# A minibinder against a virion structural protein

Target, a virion structural protein: MSSAPFDVTPVIERLNQFVGADKLLRLVGSMAEYSKLTDLANATTPAAYVLLGRESPNDAPADARQSVTAVFGVVSVVRAQSSVVTNIDNARLALQPVAGGIRDQLIGWSVAGLRGGRPIKWTGGETLGFVNGVLAWMDTYSCQHFIGGGNA

Starting binder: MSEREKVRAELRKEFNKLVAKMMKKGRKYGVSDSQVEAPASFLWIMFLIANYGEPPEAQVKAYKKFVKELKEFIKEKKKEYLERLNQ

The two are predicted to dock like this:
Amino acid sequence: MSSAPFDVTPVIERLNQFVGADKLLRLVGSMAEYSKLTDLANATTPAAYVLLGRESPNDAPADARQSVTAVFGVVSVVRAQSSVVTNIDNARLALQPVAGGIRDQLIGWSVAGLRGGRPIKWTGGETLGFVNGVLAWMDTYSCQHFIGGGNA
Amino acid sequence: MSEREKVRAELRKEFNKLVAKMMKKGRKYGVSDSQVEAPASFLWIMFLIANYGEPPEAQVKAYKKFVKELKEFIKEKKKEYLERLNQ
């Protein structure tokens, strides 16, 4: 339990439980691994990438602790089935169980070890891109916790 | 729809047009559309998450920096292509 920036490692670890043959995901990665993708058509699918975005202070309370909202993203990368029709609708069908499963694991979950951490909330989702049958989708999440207060 | 959501939707439309333009330029240098989409999607992710909750005018300012980075990517690919022609 620290005042360090929100750590997405527990999110990655939780999603890694669903990696494997015949499981939800083939791969879970980080921001660094996503940044190394040079060609979306060659991405491992289905995959999830967990990325930390920012933290913002909430309104300042009277006490010595600082309430913050951390925002992180989970990018799902899926491929349309190799059928006669390879369009975004087929990729969207492949997305449903992947994004839905990830949402089921994260929404309402309380990350262990956070100082006063509240359950994760979903804050939105959008298509990032679709090319050569590969769909990248991002869901964003928020988590409130506290930092500071050791000098009180 | 909030003002933040409206501005973000407009910036997304502008970014999609930019990406299409960069794909067109990239094809001249042997860069496939999916090779452009990888860095483009990463830049949009970084913009979106880093500016979550910022007021509209701050989002517009941040967006302009990310647009510059995508344009720099294509310029670098042109440089690499021209260097290969000299080998």

All structures and binding changes described here were predicted by computer, not measured.

## Helix 2 and the loop beyond it

Variant 1 applied F42V/L48V/Y52F to the starting binder, the initial parent sequence. Binder F42 had rested against target M31, Y34 and S35, L48 against target E126 and M138, and Y52 against target V71. Predicted affinity fell sharply, and no reliable complex emerged. The two valines may have left gaps in the packing, but the edits were not tested separately.

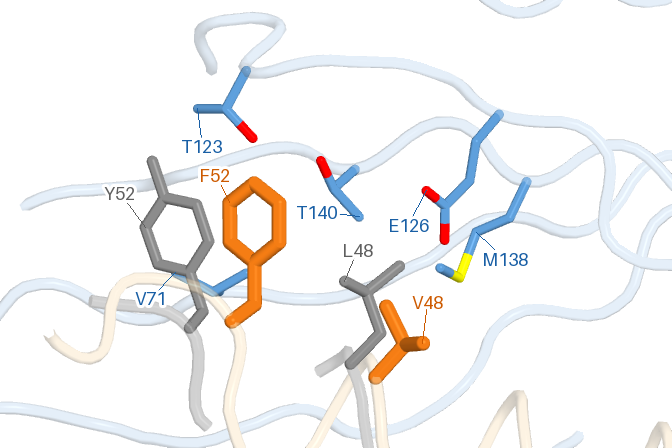
Y52F and L48V near target V71, E126 and M138, with old side chains gray, new ones orange and target residues blue. Dashes in these pictures mark polar contacts in a single prediction; the discussion ignores those that don't recur across predictions.

Variant 2, A38L/Y52F, repeated the loop edit and enlarged an alanine that touched target L37, T38 and D39. The predicted effect was strongly negative. The binder could not be placed with confidence, possibly because leucine crowded that target loop.

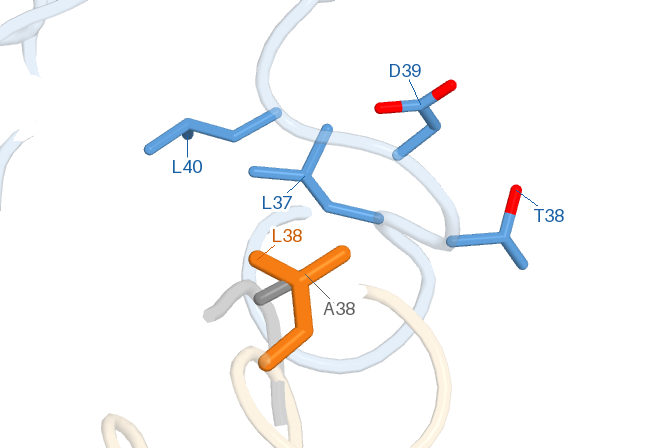
A38L beside target L37, T38, D39 and L40.

Variant 3, Q35T/Y52K, changed residues lying against target D39 and V71, respectively. Predicted affinity was far lower, and the binding geometry became uncertain. All three variants had removed binder Y52, hinting that the tyrosine mattered, although other edits always accompanied its loss.

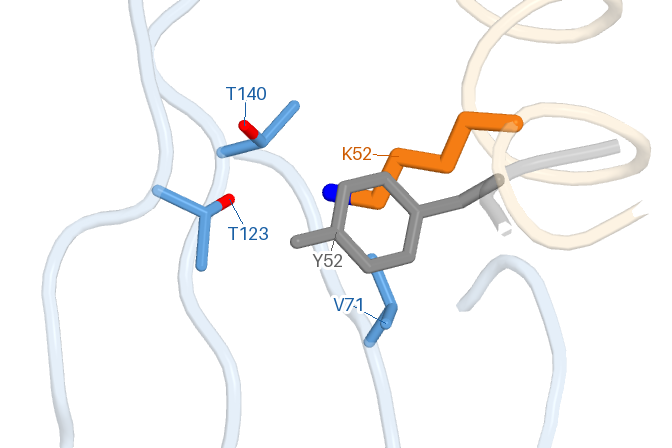
Y52K, overlaid on the parent sequence's pose, near target V71, T123 and T140.

Variant 4 introduced E37M/E54R. Binder E37 had lain against target L40, G129 and V131, while binder E54 formed a salt bridge with target R54. The pair was predicted to boost binding greatly, and this variant became the parent sequence. Binder M37 kept the same neighbors, and binder R12 gained a hydrogen bond to the target's T127 backbone. Methionine plausibly suited the nonpolar patch better than a carboxylate, which is costly to bury. The new arginine touched target R54 despite their like charges, so its contacts offered no clear explanation for the gain.

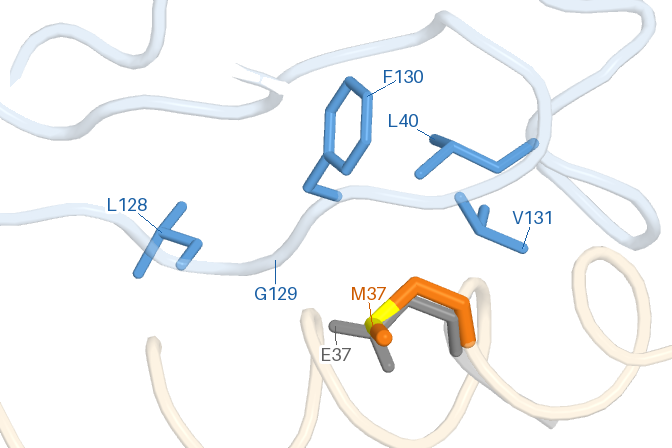
E37M among target L40, G129 and V131.

Variant 5 made A38L alone, at the alanine facing target L37, T38 and D39. Predicted affinity fell steeply. Leucine also reached target L40, but binder S34 lost its hydrogen bond to target D39 and its backbone-to-backbone bond with target L40, although another bond to that backbone appeared. The extra bulk probably shifted the helix against the loop.

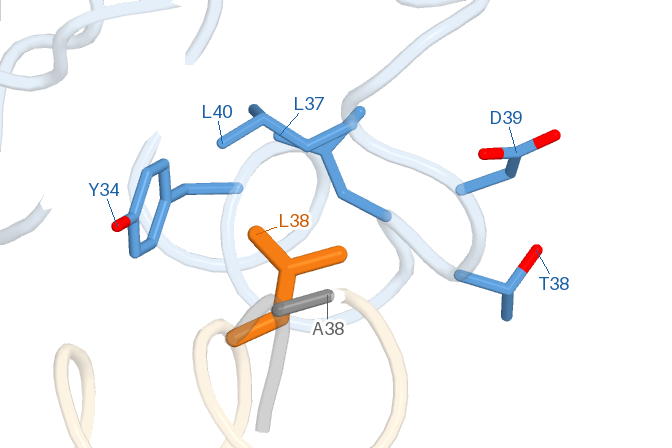
A38L with target Y34 and loop residues L37 to L40.

## Helix 1 and the target strand

Variant 6 reversed two charges with R8D/R12E. Binder R8 had no consistent partner, whereas R12 formed a salt bridge with target E126 and hydrogen bonds to the backbone of target T127 and L128. The edits were predicted to diminish binding. Binder D8 remained unengaged, and E12 lost those bonds while sitting near target E126, which likely repelled it.

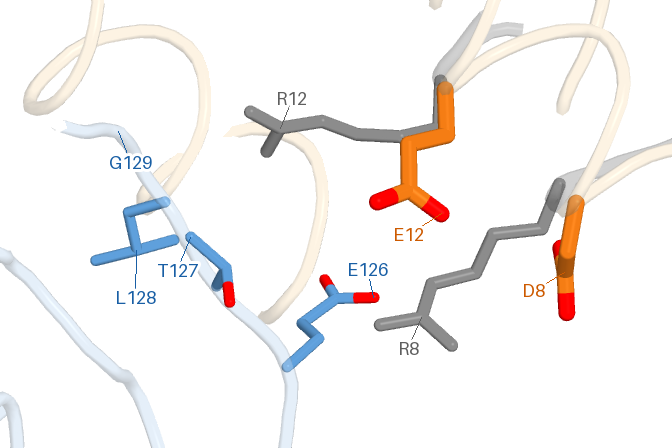
R12E and R8D with target strand residues E126 to G129.

## Along the binding face of helix 2

Variant 7, S34V, replaced a serine that hydrogen-bonded to target D39, made a backbone bond with target L40, and touched target A41 and V131. The edit was predicted to be highly deleterious, and no dependable pose was found. Valine lacks a hydroxyl and branches close to the backbone, either of which could have disturbed the fit.

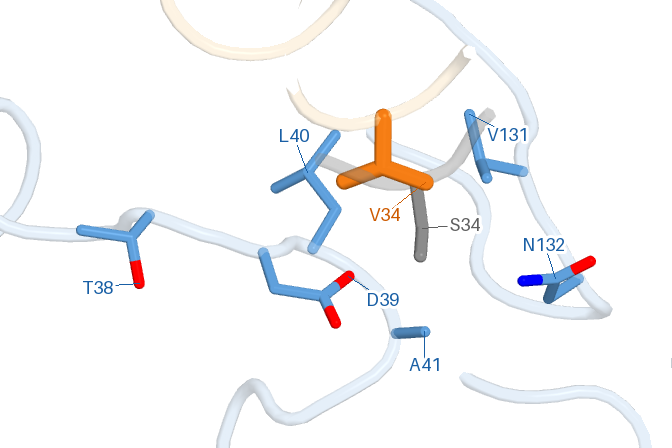
S34V near target D39, L40, A41 and V131.

Variant 8, S34Q/Q35H/R54L, altered the same serine, its neighbor on target D39, and the arginine beside target R54. Predicted affinity was much lower. With no trustworthy complex to inspect, the cause remained open, though glutamine may have been too long to substitute for serine.

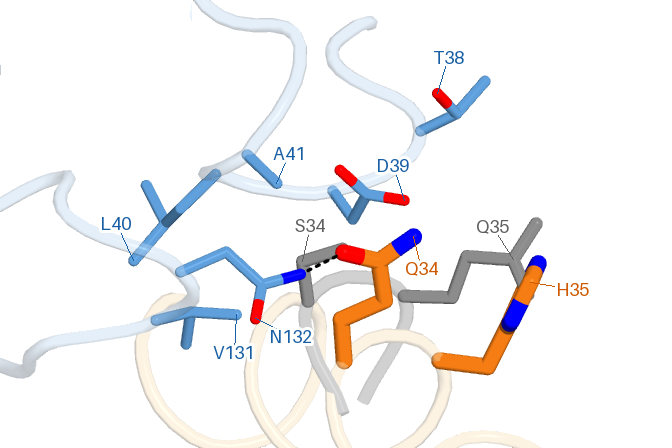
S34Q and Q35H beside target T38 to A41, V131 and N132.

Variant 9 combined F42K/A50E/R54D. Binder F42 had covered target M31, Y34 and S35, while binder A50 grazed target R54 and binder R54 lay against it. The predicted effect was heavily negative. Binder D54 formed a salt bridge with target R54, and the E50 backbone hydrogen-bonded to it, but K42 retained only target S35, and binder A38 lost target L37. The loss of aromatic packing may have outweighed the new polar contacts.

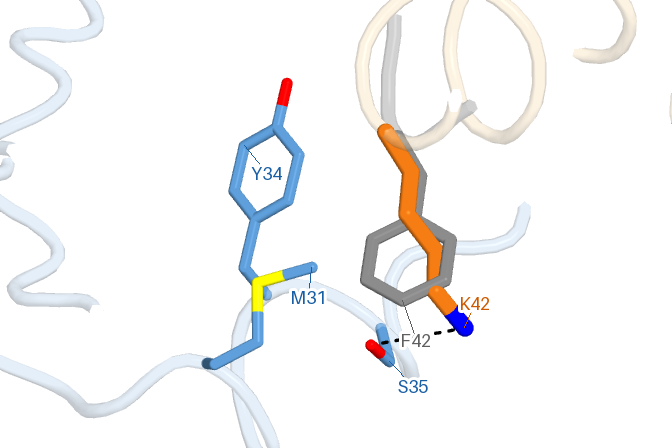
F42K against target M31, Y34 and S35.

Variant 10 carried Q35L/A38I/I45V. Binder Q35 and A38 had met the target loop around D39, and I45 had contacted target Y34, L51, V75, L128 and M138. Predicted affinity fell markedly, leaving the binder's position unresolved. Crowding by I38 would be consistent with variant 5, although the other edits could have contributed.

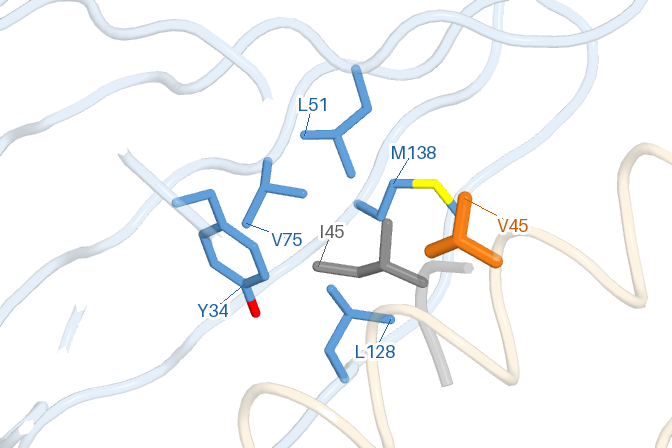
I45V among target Y34, L51, V75, L128 and M138.

Variant 11, R12D/Q35F/I49V, replaced the arginine paired with target E126, the glutamine on target D39, and an isoleucine that touched target L51, G53 and M138 and shared a backbone bond with target R54. It was predicted to diminish binding severely. Binder D12 had no lasting contact, F35 only brushed the target, and V49 kept its packing but lost the backbone bond. Binder W44 also lost its hydrogen bond to target E126, so several losses probably added up.

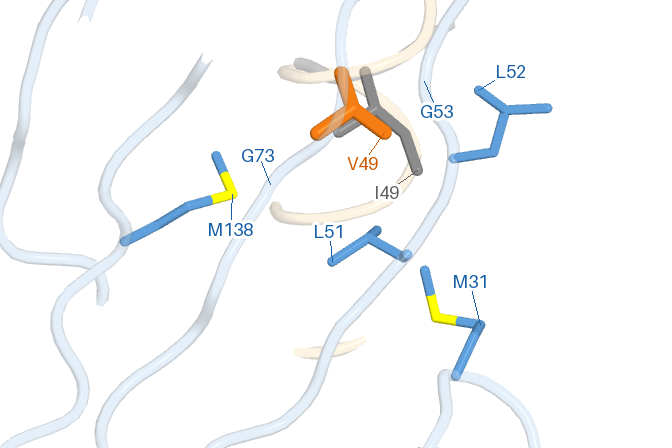
I49V near target L51, G53 and M138.

Variant 12, S34W, again changed the serine bonded to target D39 and L40. Predicted affinity was far lower, with no credible bound arrangement. As with valine and glutamine, a larger side chain without serine's hydroxyl seemed poorly suited to this loop.

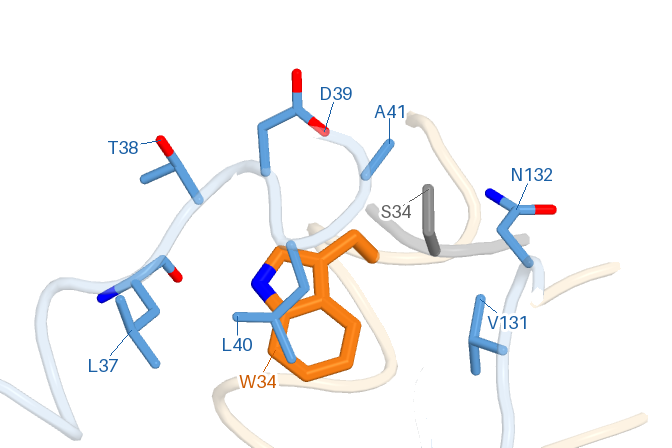
S34W beside target D39, L40, A41 and V131.

## The target's sheet surface

Variant 13, I49L, moved the branch point of the side chain touching target L51, G53 and M138. Predicted affinity rose, and the edit entered the parent sequence. Leucine kept target L51 and M138 and the backbone bond to target R54, and it exchanged target G53 for G73. Binder L48 lost contact with target E126. Because leucine and isoleucine are the same size, a better shape match to the sheet was the likely reason.

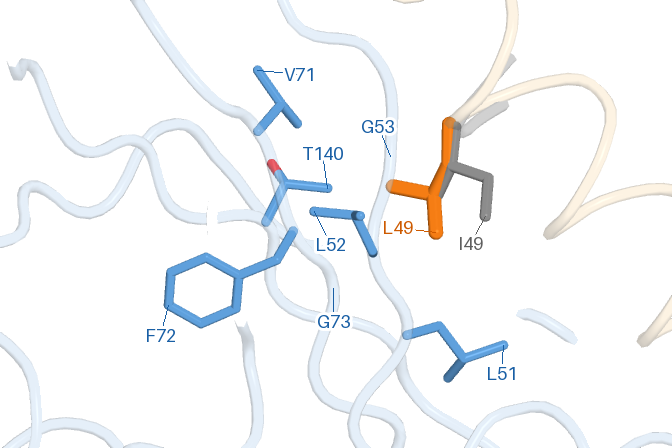
I49L with target L51, G53, F72 and G73.

Variant 14, R12Y, replaced an arginine that now touched target L128 and hydrogen-bonded to the backbone of target T127 and L128. The predicted effect was negative. Tyrosine leaned on target E126 and kept only the bond to T127. Its single hydroxyl presumably could not replace arginine's several donors and positive charge.

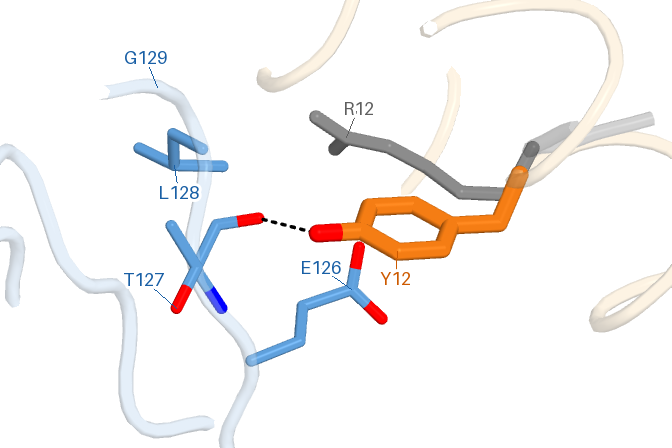
R12Y alongside target E126, T127 and L128.

Variant 15 combined R8K/I45A/N51T. Binder R8 had no regular contact, I45 touched target Y34, L51, V75, L128 and M138, and N51 skimmed target R54. The combination was predicted to be beneficial, and all three edits were carried forward. Binder K8 formed a salt bridge with target E126, A45 kept only target L128 and M138, and T51 had no stable partner. Binder S41 and W44 gained packing against target L128 as R12 lost it, while binder S34 lost packing on target L40 and L49 lost its backbone bond. The salt bridge, or closer seating around the small alanine, might explain the gain, but neither was isolated.

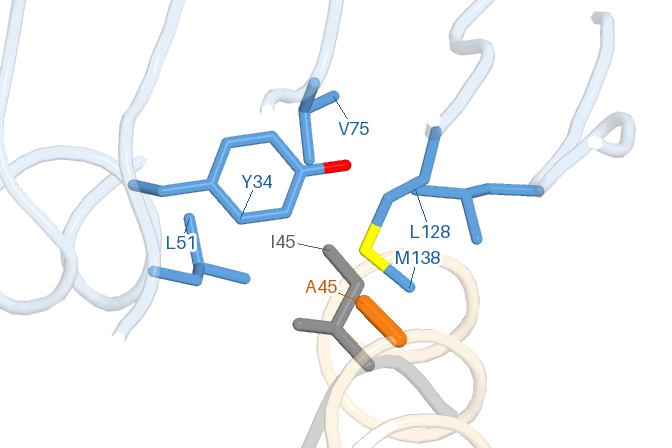
I45A facing target Y34, L51, V75, L128 and M138.

Variant 16, L48M, changed a leucine resting on target E126 and M138. The edit was predicted to be about neutral, and the parent sequence was retained. Methionine kept both partners, although binder W44 lost target L128, suggesting that either nonpolar side chain could serve.

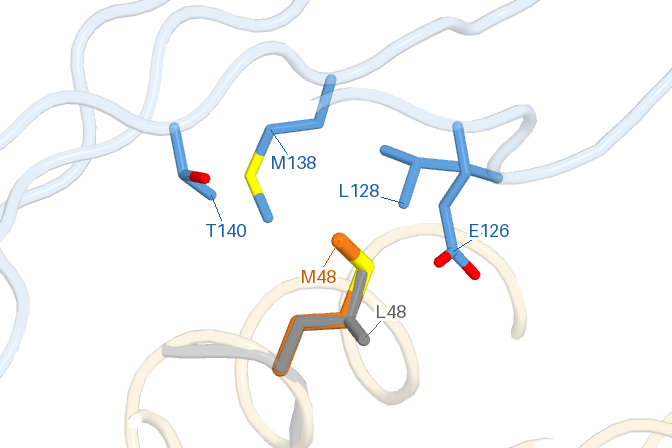
L48M near target E126, L128, M138 and T140.

## The whole interface

The best design was variant 15, which carried R8K/E37M/I45A/I49L/N51T/E54R and had far higher predicted affinity than the starting binder.

Its sequence: MSEREKVKAELRKEFNKLVAKMMKKGRKYGVSDSQVMAPASFLWAMFLLATYGRPPEAQVKAYKKFVKELKEFIKEKKKEYLERLNQ

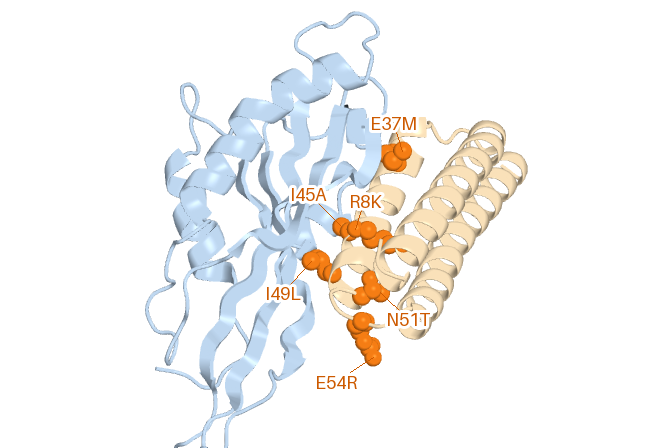
The final complex, with the target pale blue, the binder pale orange and side chains that differ from the start as orange spheres.

The predictions favored a binder helix with small residues against the target's L37 to L40 loop: a hydrogen-bonding serine at 34 and alanine at 38. The best design placed nonpolar side chains around them, with M37 on target L40 and V131, and aromatic F42 on target M31 and Y34. Over the target's sheet, leucine was preferred to isoleucine at binder position 49, alanine sufficed at 45, and leucine or methionine suited 48. Near target E126, the predictions favored positive charges and hydrogen-bond donors, supplied by binder K8, R12 and W44. Support for binder K8, M37, F42, A45, Y52 and R54 came only from combined edits.

The predictions argued against added bulk at binder positions 34 and 38 and against acidic residues or tyrosine at 12. A salt bridge to target R54 appeared dispensable, and it did not rescue a variant that gave up aromatic packing.